# Designing a minibinder against WD repeat protein 61-like protein

The target is WD repeat protein 61-like protein from Fungi incertae sedis.

Target sequence: MSVAYSKQGGYLASGSESGAVHVFDVASGRLVATLTGHNMPVRSLSFSPDGRFLVSASDDKRIHMYDVAHSSLVAALSGHSSWVLSVAWAPTTSGSGPVDHVASGSSDKKVKLWDIRGKSCLHTFDGHADQVWGVAYNEDGTRLASVSDDKSIRIYSCK

Starting binder: RFEEVYNEEEQFDPLIDIAEKMVADREGLAEIEKVIEKIDKQEDKNDPEVKEAKKTLKKELKKAEKLMKELKKLRKKLKKR

Co-folded model of the target and the binder:
Amino acid sequence: MSVAYSKQGGYLASGSESGAVHVFDVASGRLVATLTGHNMPVRSLSFSPDGRFLVSASDDKRIHMYDVAHSSLVAALSGHSSWVLSVAWAPTTSGSGPVDHVASGSSDKKVKLWDIRGKSCLHTFDGHADQVWGVAYNEDGTRLASVSDDKSIRIYSCK
Amino acid sequence: RFEEVYNEEEQFDPLIDIAEKMVADREGLAEIEKVIEKIDKQEDKNDPEVKEAKKTLKKELKKAEKLMKELKKLRKKLKKR
Repeated sequence: MSVAYSKQGGYLASGSESGAVHVFDVASGRLVATLTGHNMPVRSLSFSPDGRFLVSASDDKRIHMYDVAHSSLVAALSGHSSWVLSVAWAPTTSGSGPVDHVASGSSDKKVKLWDIRGKSCLHTFDGHADQVWGVAYNEDGTRLASVSDDKSIRIYSCK
Repeated sequence: RFEEVYNEEEQFDPLIDIAEKMVADREGLAEIEKVIEKIDKQEDKNDPEVKEAKKTLKKELKKAEKLMKELKKLRKKLKKR
């Protein structure tokens, strides 16, 4: 879904077909940032748990990371060979050393895990036989799910 | 590391809950509506950039509501089993 909400940050973001990402302050309803970088439709957005950063998935095959307060592109992740349809930021887990991990699903049939600050792909899961249109973490970040046009849902253990 | 597809009963509700999060966070849907209302009260509501952003929010809200409706129907069907 090309809308994301951060309760912690008080932001609502939406991605457009042009590639622009609009960020609103929810309390005031004001448009506080227009984030540029993608030139093709944005398919999915996800805020970091603290609301400081936003990741986006686009038909341009890239995942971008934006610093919301500074309205700036701070990372771009390449590796998918087709549209990136979904992106999710891992929630902070209690009692462990949470890392800035992001998961993505793509028309290239892959699910990828990323170290967003290190700008590197940690793992690629290639079990789906068709587009992966959705990824999501459970509440504590110990599980990731992916859904695909191959009519399956896959569950992954995240430690 | 491990893979699980639908099994009969015990995993349907968690999988549907995950699918609903993939479509739209319920909390986020309510916030979209609130932001749209607040835009209409702003001095700059007619700014072209603000109008375009509002149009995008409305489009996404309609899409998410339709999909959430379909997921609720699917949940009811699965519970009858």

All structures and outcomes here are computed predictions, and none has been checked by experiment.

## Helix 1 and neighbouring contacts

Round 1 logs I18P in the binder. Predicted affinity for the target: worsened. Binder I18 sits in helix 1 and rests against target A145, whereas the proline variant cannot be placed reliably. Proline lacks the backbone NH that a helix needs for hydrogen bonding, so a distorted helix is the likely cost. The starting design stays.

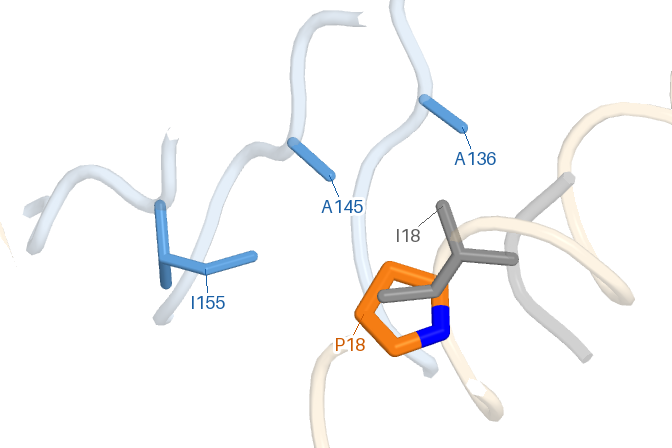
I18P near target A136, A145 and I155, with the old side chain in gray, the new one in orange and target residues in blue. Here and below, any dashes link polar atoms that lie close in one sampled model; the discussion ignores those that don't recur across predictions.

Engineered into the starting design in round 2, E3G/L29I roughly preserves predicted binding. Binder E3, in the N-terminal strand, only grazes target I155, and binder L29 in helix 1 just reaches target M1. There is probably little to lose at either contact, although the variant's placement is uncertain. As with any tie here, the substitutions are not kept.

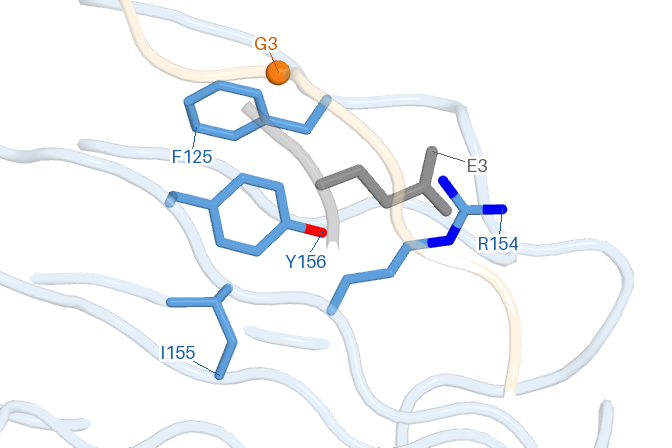
E3G, with the variant overlaid on the earlier pose, beside target F125, R154, I155 and Y156.

What K38L/E60D does to predicted binding in round 3 is essentially nothing. Binder K38 in helix 1 hydrogen-bonds to the backbone of target V26 and A27 and lies along target A27 to G29. Binder E60 in helix 2 hydrogen-bonds to target S2 and touches target V3. A leucine side chain cannot make lysine's hydrogen bonds, so they may be dispensable, but without a dependable pose, compensation by binder D60 remains possible.

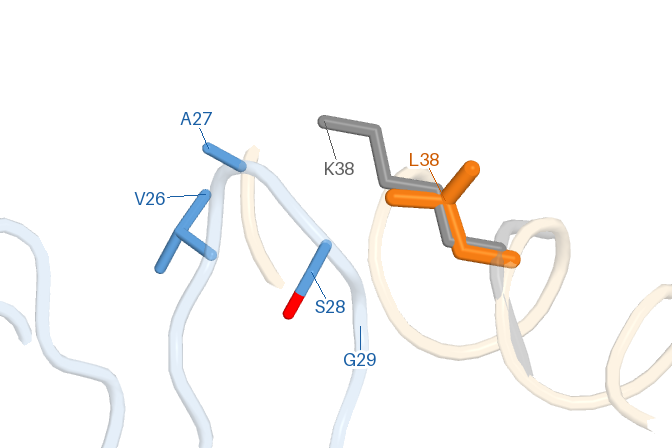
K38L beside target V26, A27, S28 and G29.

## The surfaces around target F24 and I153

In round 4, the E31D/K38R/A53T variant's predicted affinity decreases. In the starting design, binder E31 in helix 1 leans on target Y5 and V26, while binder A53 in helix 2 sits against the rings of target H22 and F24. Aspartate shortens the reach at 31, arginine enlarges the charged group at 38, and threonine adds a branch at 53. Any of these could be responsible, and there is no trustworthy pose to separate them.

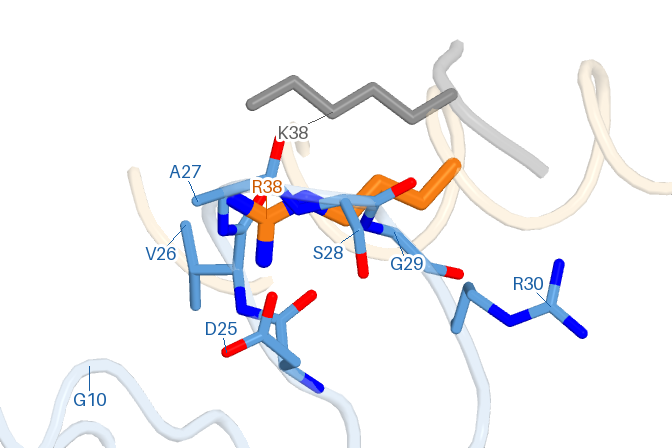
K38R, with the variant overlaid on the earlier pose, near target G10 and D25 to R30.

Round 5 logs L15F/K38A/A53S. Predicted affinity: worsened. Binder L15 in helix 1 originally meets target I153 and I155, where a rigid phenyl ring may fit less easily. The variant also gives up the lysine's hydrogen bonds and adds a hydroxyl at a position that faced aromatic rings. Its new contacts are unresolved, so these are only candidate explanations.

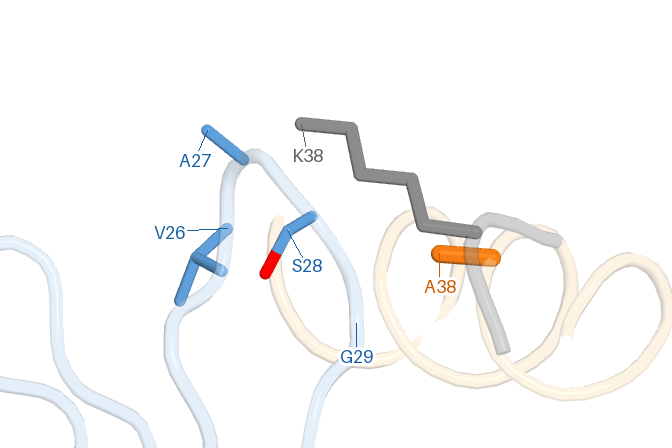
K38A beside target V26, A27, S28 and G29.

Built into the starting design in round 6, L15I/V23I preserves modelled binding. Binder I15 keeps the contact with target I153 but loses target I155. Further along helix 1, binder I23 brushes target M1 as lightly as valine did. Elsewhere, binder E49 and E60 gain packing against target T34 and S2, respectively. These conservative hydrophobic swaps seem to redistribute contacts without a net benefit.

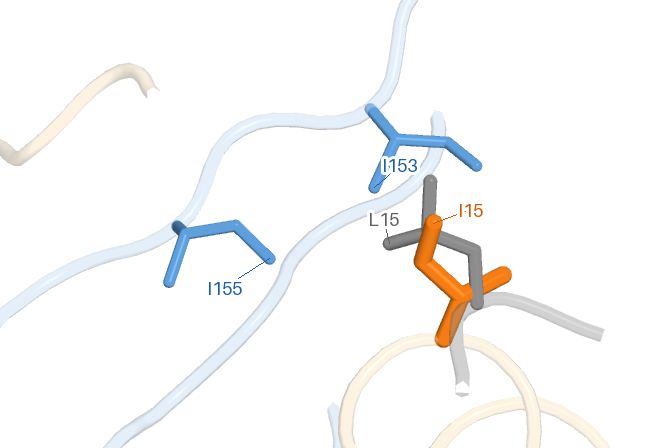
L15I with target I153 and I155.

What Y6F/E27D/A53N does to predicted binding in round 7 is reduce it. Binder Y6, in a loop, has only a glancing contact with target I153. Binder E27 in helix 1 lies against target Y5 and forms a salt bridge with target K7. The variant has no reliable placement, but aspartate may be too short for that bridge, and asparagine may be too large or polar beside target H22 and F24.

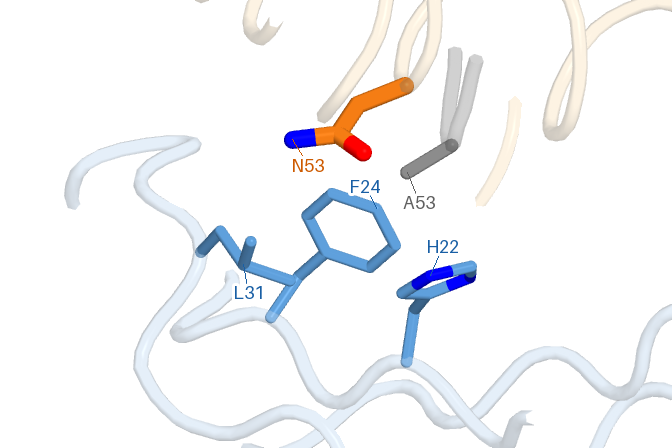
A53N with target H22, F24 and L31.

In round 8, the E49S/V50P/A53L variant's computed affinity falls. All three positions lie in helix 2. Binder E49 touches target L31 and hydrogen-bonds to target T34, while binder V50 only skims target L31. Serine may not reach as far, proline may disturb the helix, and leucine may crowd the target's rings despite being hydrophobic. The modelled complex is too uncertain to say which matters.

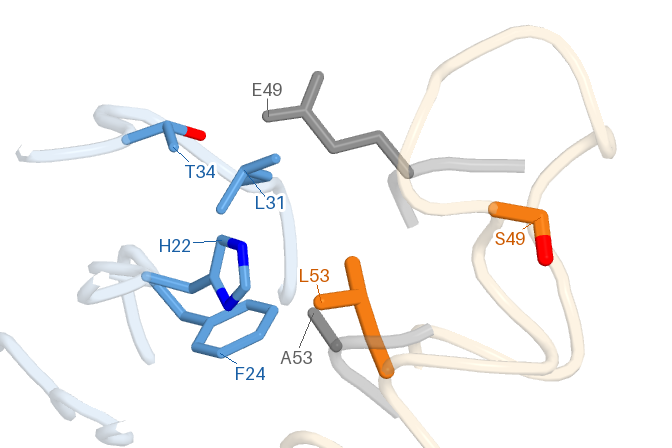
A53L and E49S with target H22, F24, L31 and T34.

Round 9 logs Q42M/A53Q. Expected affinity: lower. Binder Q42, in the loop between the helices, hydrogen-bonds to the backbone of target S28 and rests on target R30. Methionine cannot donate that bond, and glutamine at binder position 53 needs much more room than alanine. Either could hurt, and the variant's own contacts cannot be assigned.

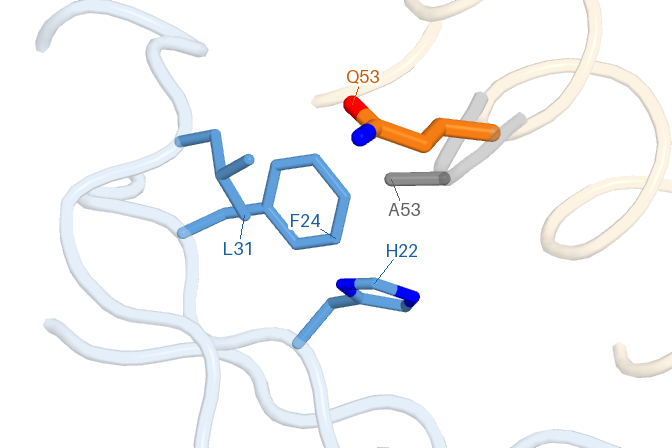
A53Q with target H22, F24 and L31.

Engineered into the starting design in round 10, E3I/A53P/L57V loosens predicted binding. Binder E3 has little contact with target I155, but binder L57 in helix 2 nestles against target L12 and F24. Valine probably falls short of that surface, and proline may bend the helix, though no convincing pose emerges. Every variant replacing binder A53 has fared worse, which suggests a snug site for alanine, even though that position is never changed alone.

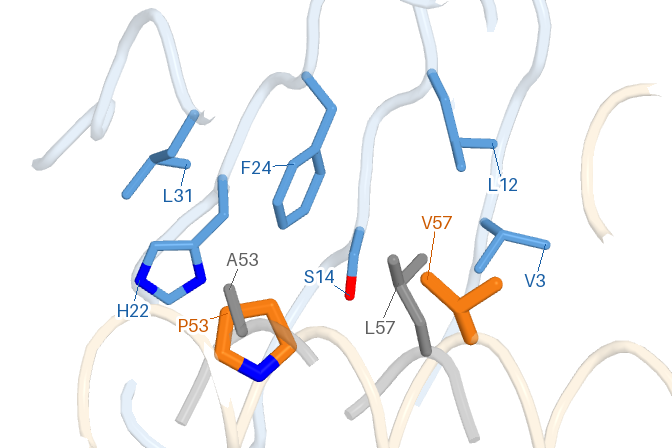
A53P and L57V with target V3, L12, S14, H22, F24 and L31.

## The N-terminal strand and the contact with target Y5

What R1S/G28T does to predicted binding in round 11 is improve it. Binder R1 only brushes target S157 and K159, whereas S1 makes a backbone-to-backbone hydrogen bond with target K159. In helix 1, binder G28 hardly reaches target Y5 and L12, while T28 sits against target Y5. Binder E31 loses its contact with target V26.

Threonine plausibly fills space that glycine leaves empty, and serine may let the strand settle closer, but their contributions cannot be separated. Both carry forward into the new best design so far.

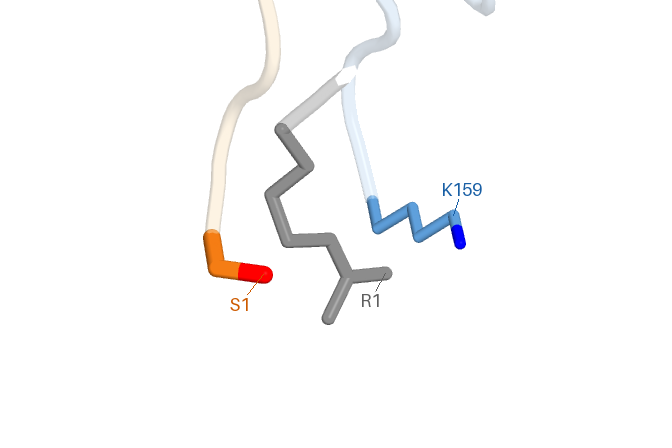
R1S beside target K159, with the old binder overlaid on the new pose.

In round 12, the F2L/Y6T variant's predicted affinity is maintained. Binder F2 contacts target L113, F125 and C158, and leucine keeps these partners while adding target Y156. This hydrophobic patch apparently accepts an aliphatic side chain as well as a ring. Binder position 6 stays at the fringe of target R154 and I155 with either residue.

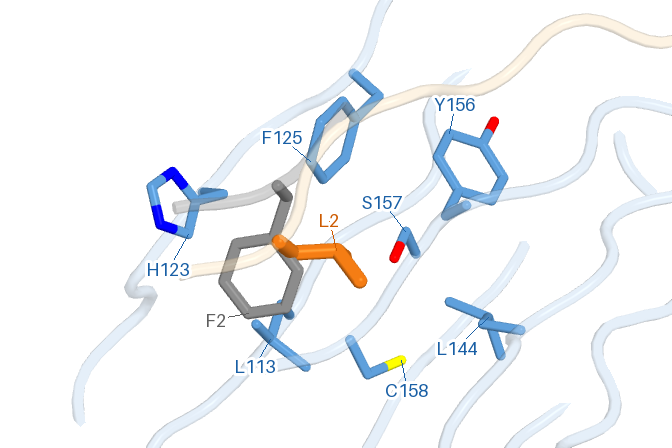
F2L among target residues including L113, F125, Y156 and C158.

Round 13 logs S1W/E31M/K38Q. Predicted affinity: maintained. Binder W1 trades the backbone bond to target K159 for packing against target L113, H123, F125, S157 and C158. The strand's contacts rearrange: binder F2 leaves target L113 and takes over the backbone bond to target S157 from binder E3, which now forms a salt bridge with target R154 and touches target Y156.

In helix 1, binder M31 keeps target Y5 and adds target V26. Binder Q38 still touches target S28 and G29 but lacks the lysine's hydrogen bonds. Gains and losses may cancel, and R1S/G28T remains the best design so far.

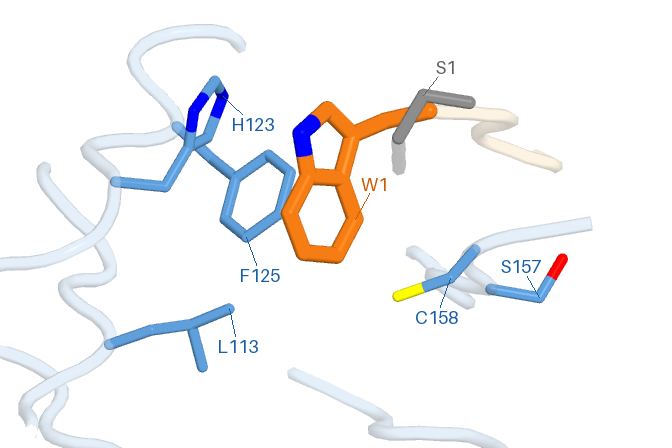
S1W with target L113, H123, F125, S157 and C158, with the old binder overlaid on the new pose.

## The target's N-terminus and the loop at N138

Engineered into the best design so far in round 14, E60D tightens predicted binding. Here binder E60 lies against target M1, S2 and V3. Binder D60 keeps target V3 and hydrogen-bonds to target S2, while binder T56 gains contact with target S16. The shorter side chain, with the same charge, may let helix 2 seat more closely.

E60D carries forward. It brought no predicted gain in round 3, so its effect may depend on the background or have been masked by K38L.

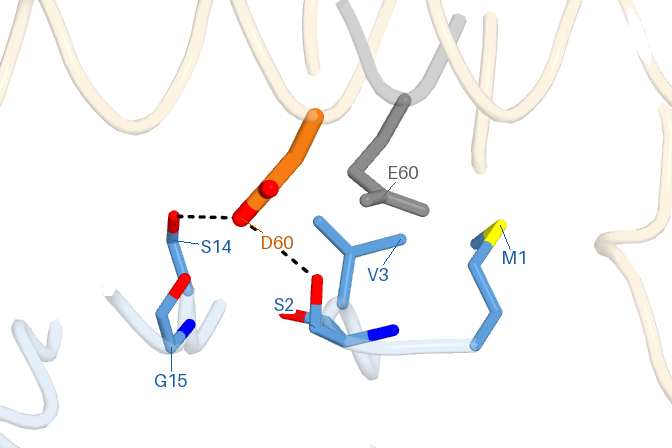
E60D with target M1, S2, V3, S14 and G15.

What F2Y/D17I/D25T does to predicted binding in round 15 is improve it greatly. Binder Y2 keeps target L113 and C158, gives up target F125 and gains a hydrogen bond to target H101, which suits a ring with a polar tip. In helix 1, neither binder D17 nor D25 has a steady partner. Now I17 rests against target N138 and A145, and T25 against target M1. Replacing idle charges with less polar side chains probably makes this face easier to bury.

The pose also shifts. Binder E20 comes against target N138 and hydrogen-bonds to the backbone of target E139, close to that residue's like charge. Binder L15, I18 and M22 lose contacts with target I153, A145 and G134, respectively. No single substitution can claim the result, and all three carry forward.

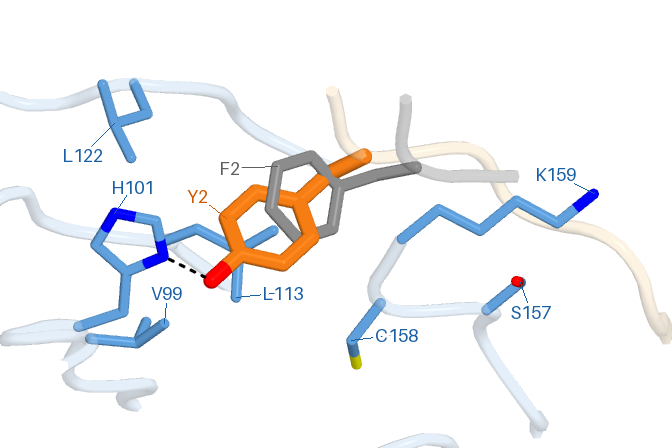
F2Y among target residues including H101, L113 and C158.

In round 16, the D13E/K63R variant's modelled affinity holds steady. In helix 1, binder D13 scarcely reaches target R143, while the longer E13 lies against it and forms a salt bridge. In helix 2, binder R63 hydrogen-bonds to target S2 as K63 does. The new bridge brings no evident benefit, perhaps because pairing the charges only repays the cost of shedding water.

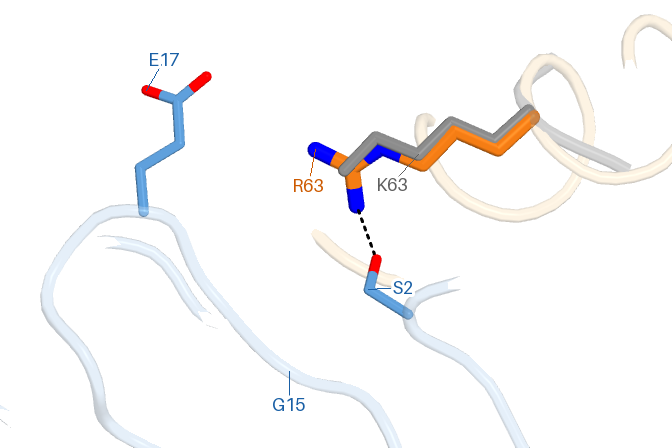
K63R with target S2, G15 and E17.

Round 17 logs P14E/E20R. Predicted affinity: maintained. In helix 1, binder E14 keeps proline's contact with target I155 and adds target I153, which binder L74 also now touches. Binder R20 stays against target N138 and E139, removes the like-charge pairing and moves its hydrogen bond to the backbone of target Y137. These contacts look favorable and do not explain the tie. Neither substitution is kept.

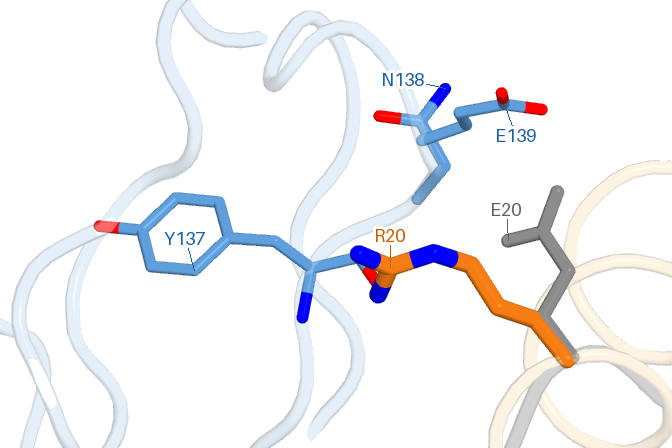
E20R with target Y137, N138 and E139.

## The interface as a whole

The best design overall carries R1S/F2Y/D17I/D25T/G28T/E60D. It is predicted to bind far better than the start, and its interface is modelled with confidence.

Final binder: SYEEVYNEEEQFDPLIIIAEKMVATRETLAEIEKVIEKIDKQEDKNDPEVKEAKKTLKKDLKKAEKLMKELKKLRKKLKKR

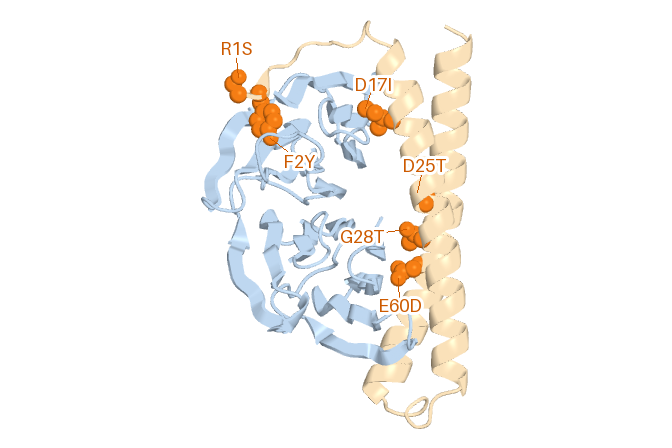
The final complex, with the target in pale blue, the binder in pale orange and side chains that differ from the start as orange spheres.

The predictions favor a binder strand that pairs with the target's C-terminal strand, through backbone bonds from binder S1 and E3 to target K159 and S157. Binder position 2 suits a hydrophobic side chain against target L113 and C158, with tyrosine also reaching target H101.

Along helix 1, they favor modest, uncharged side chains: binder I17 at target N138 and A145, binder T25 at target M1, and binder T28 at target V3 and Y5, although each arrived with other substitutions. Hydrophobic binder residues I32, V35, I39 and L57 cover the surface around target L12 and F24. In helix 2, the preference is for a small alanine at 53 and a short aspartate at 60, which in the final model touches target V3 and hydrogen-bonds to target S14.

Binder position 38 appears more forgiving, and extra salt bridges bring no clear predicted gain. The predictions argue against proline at binder position 18, probably against new prolines elsewhere within the helices, and against anything larger or more polar than alanine at binder position 53, facing target H22 and F24.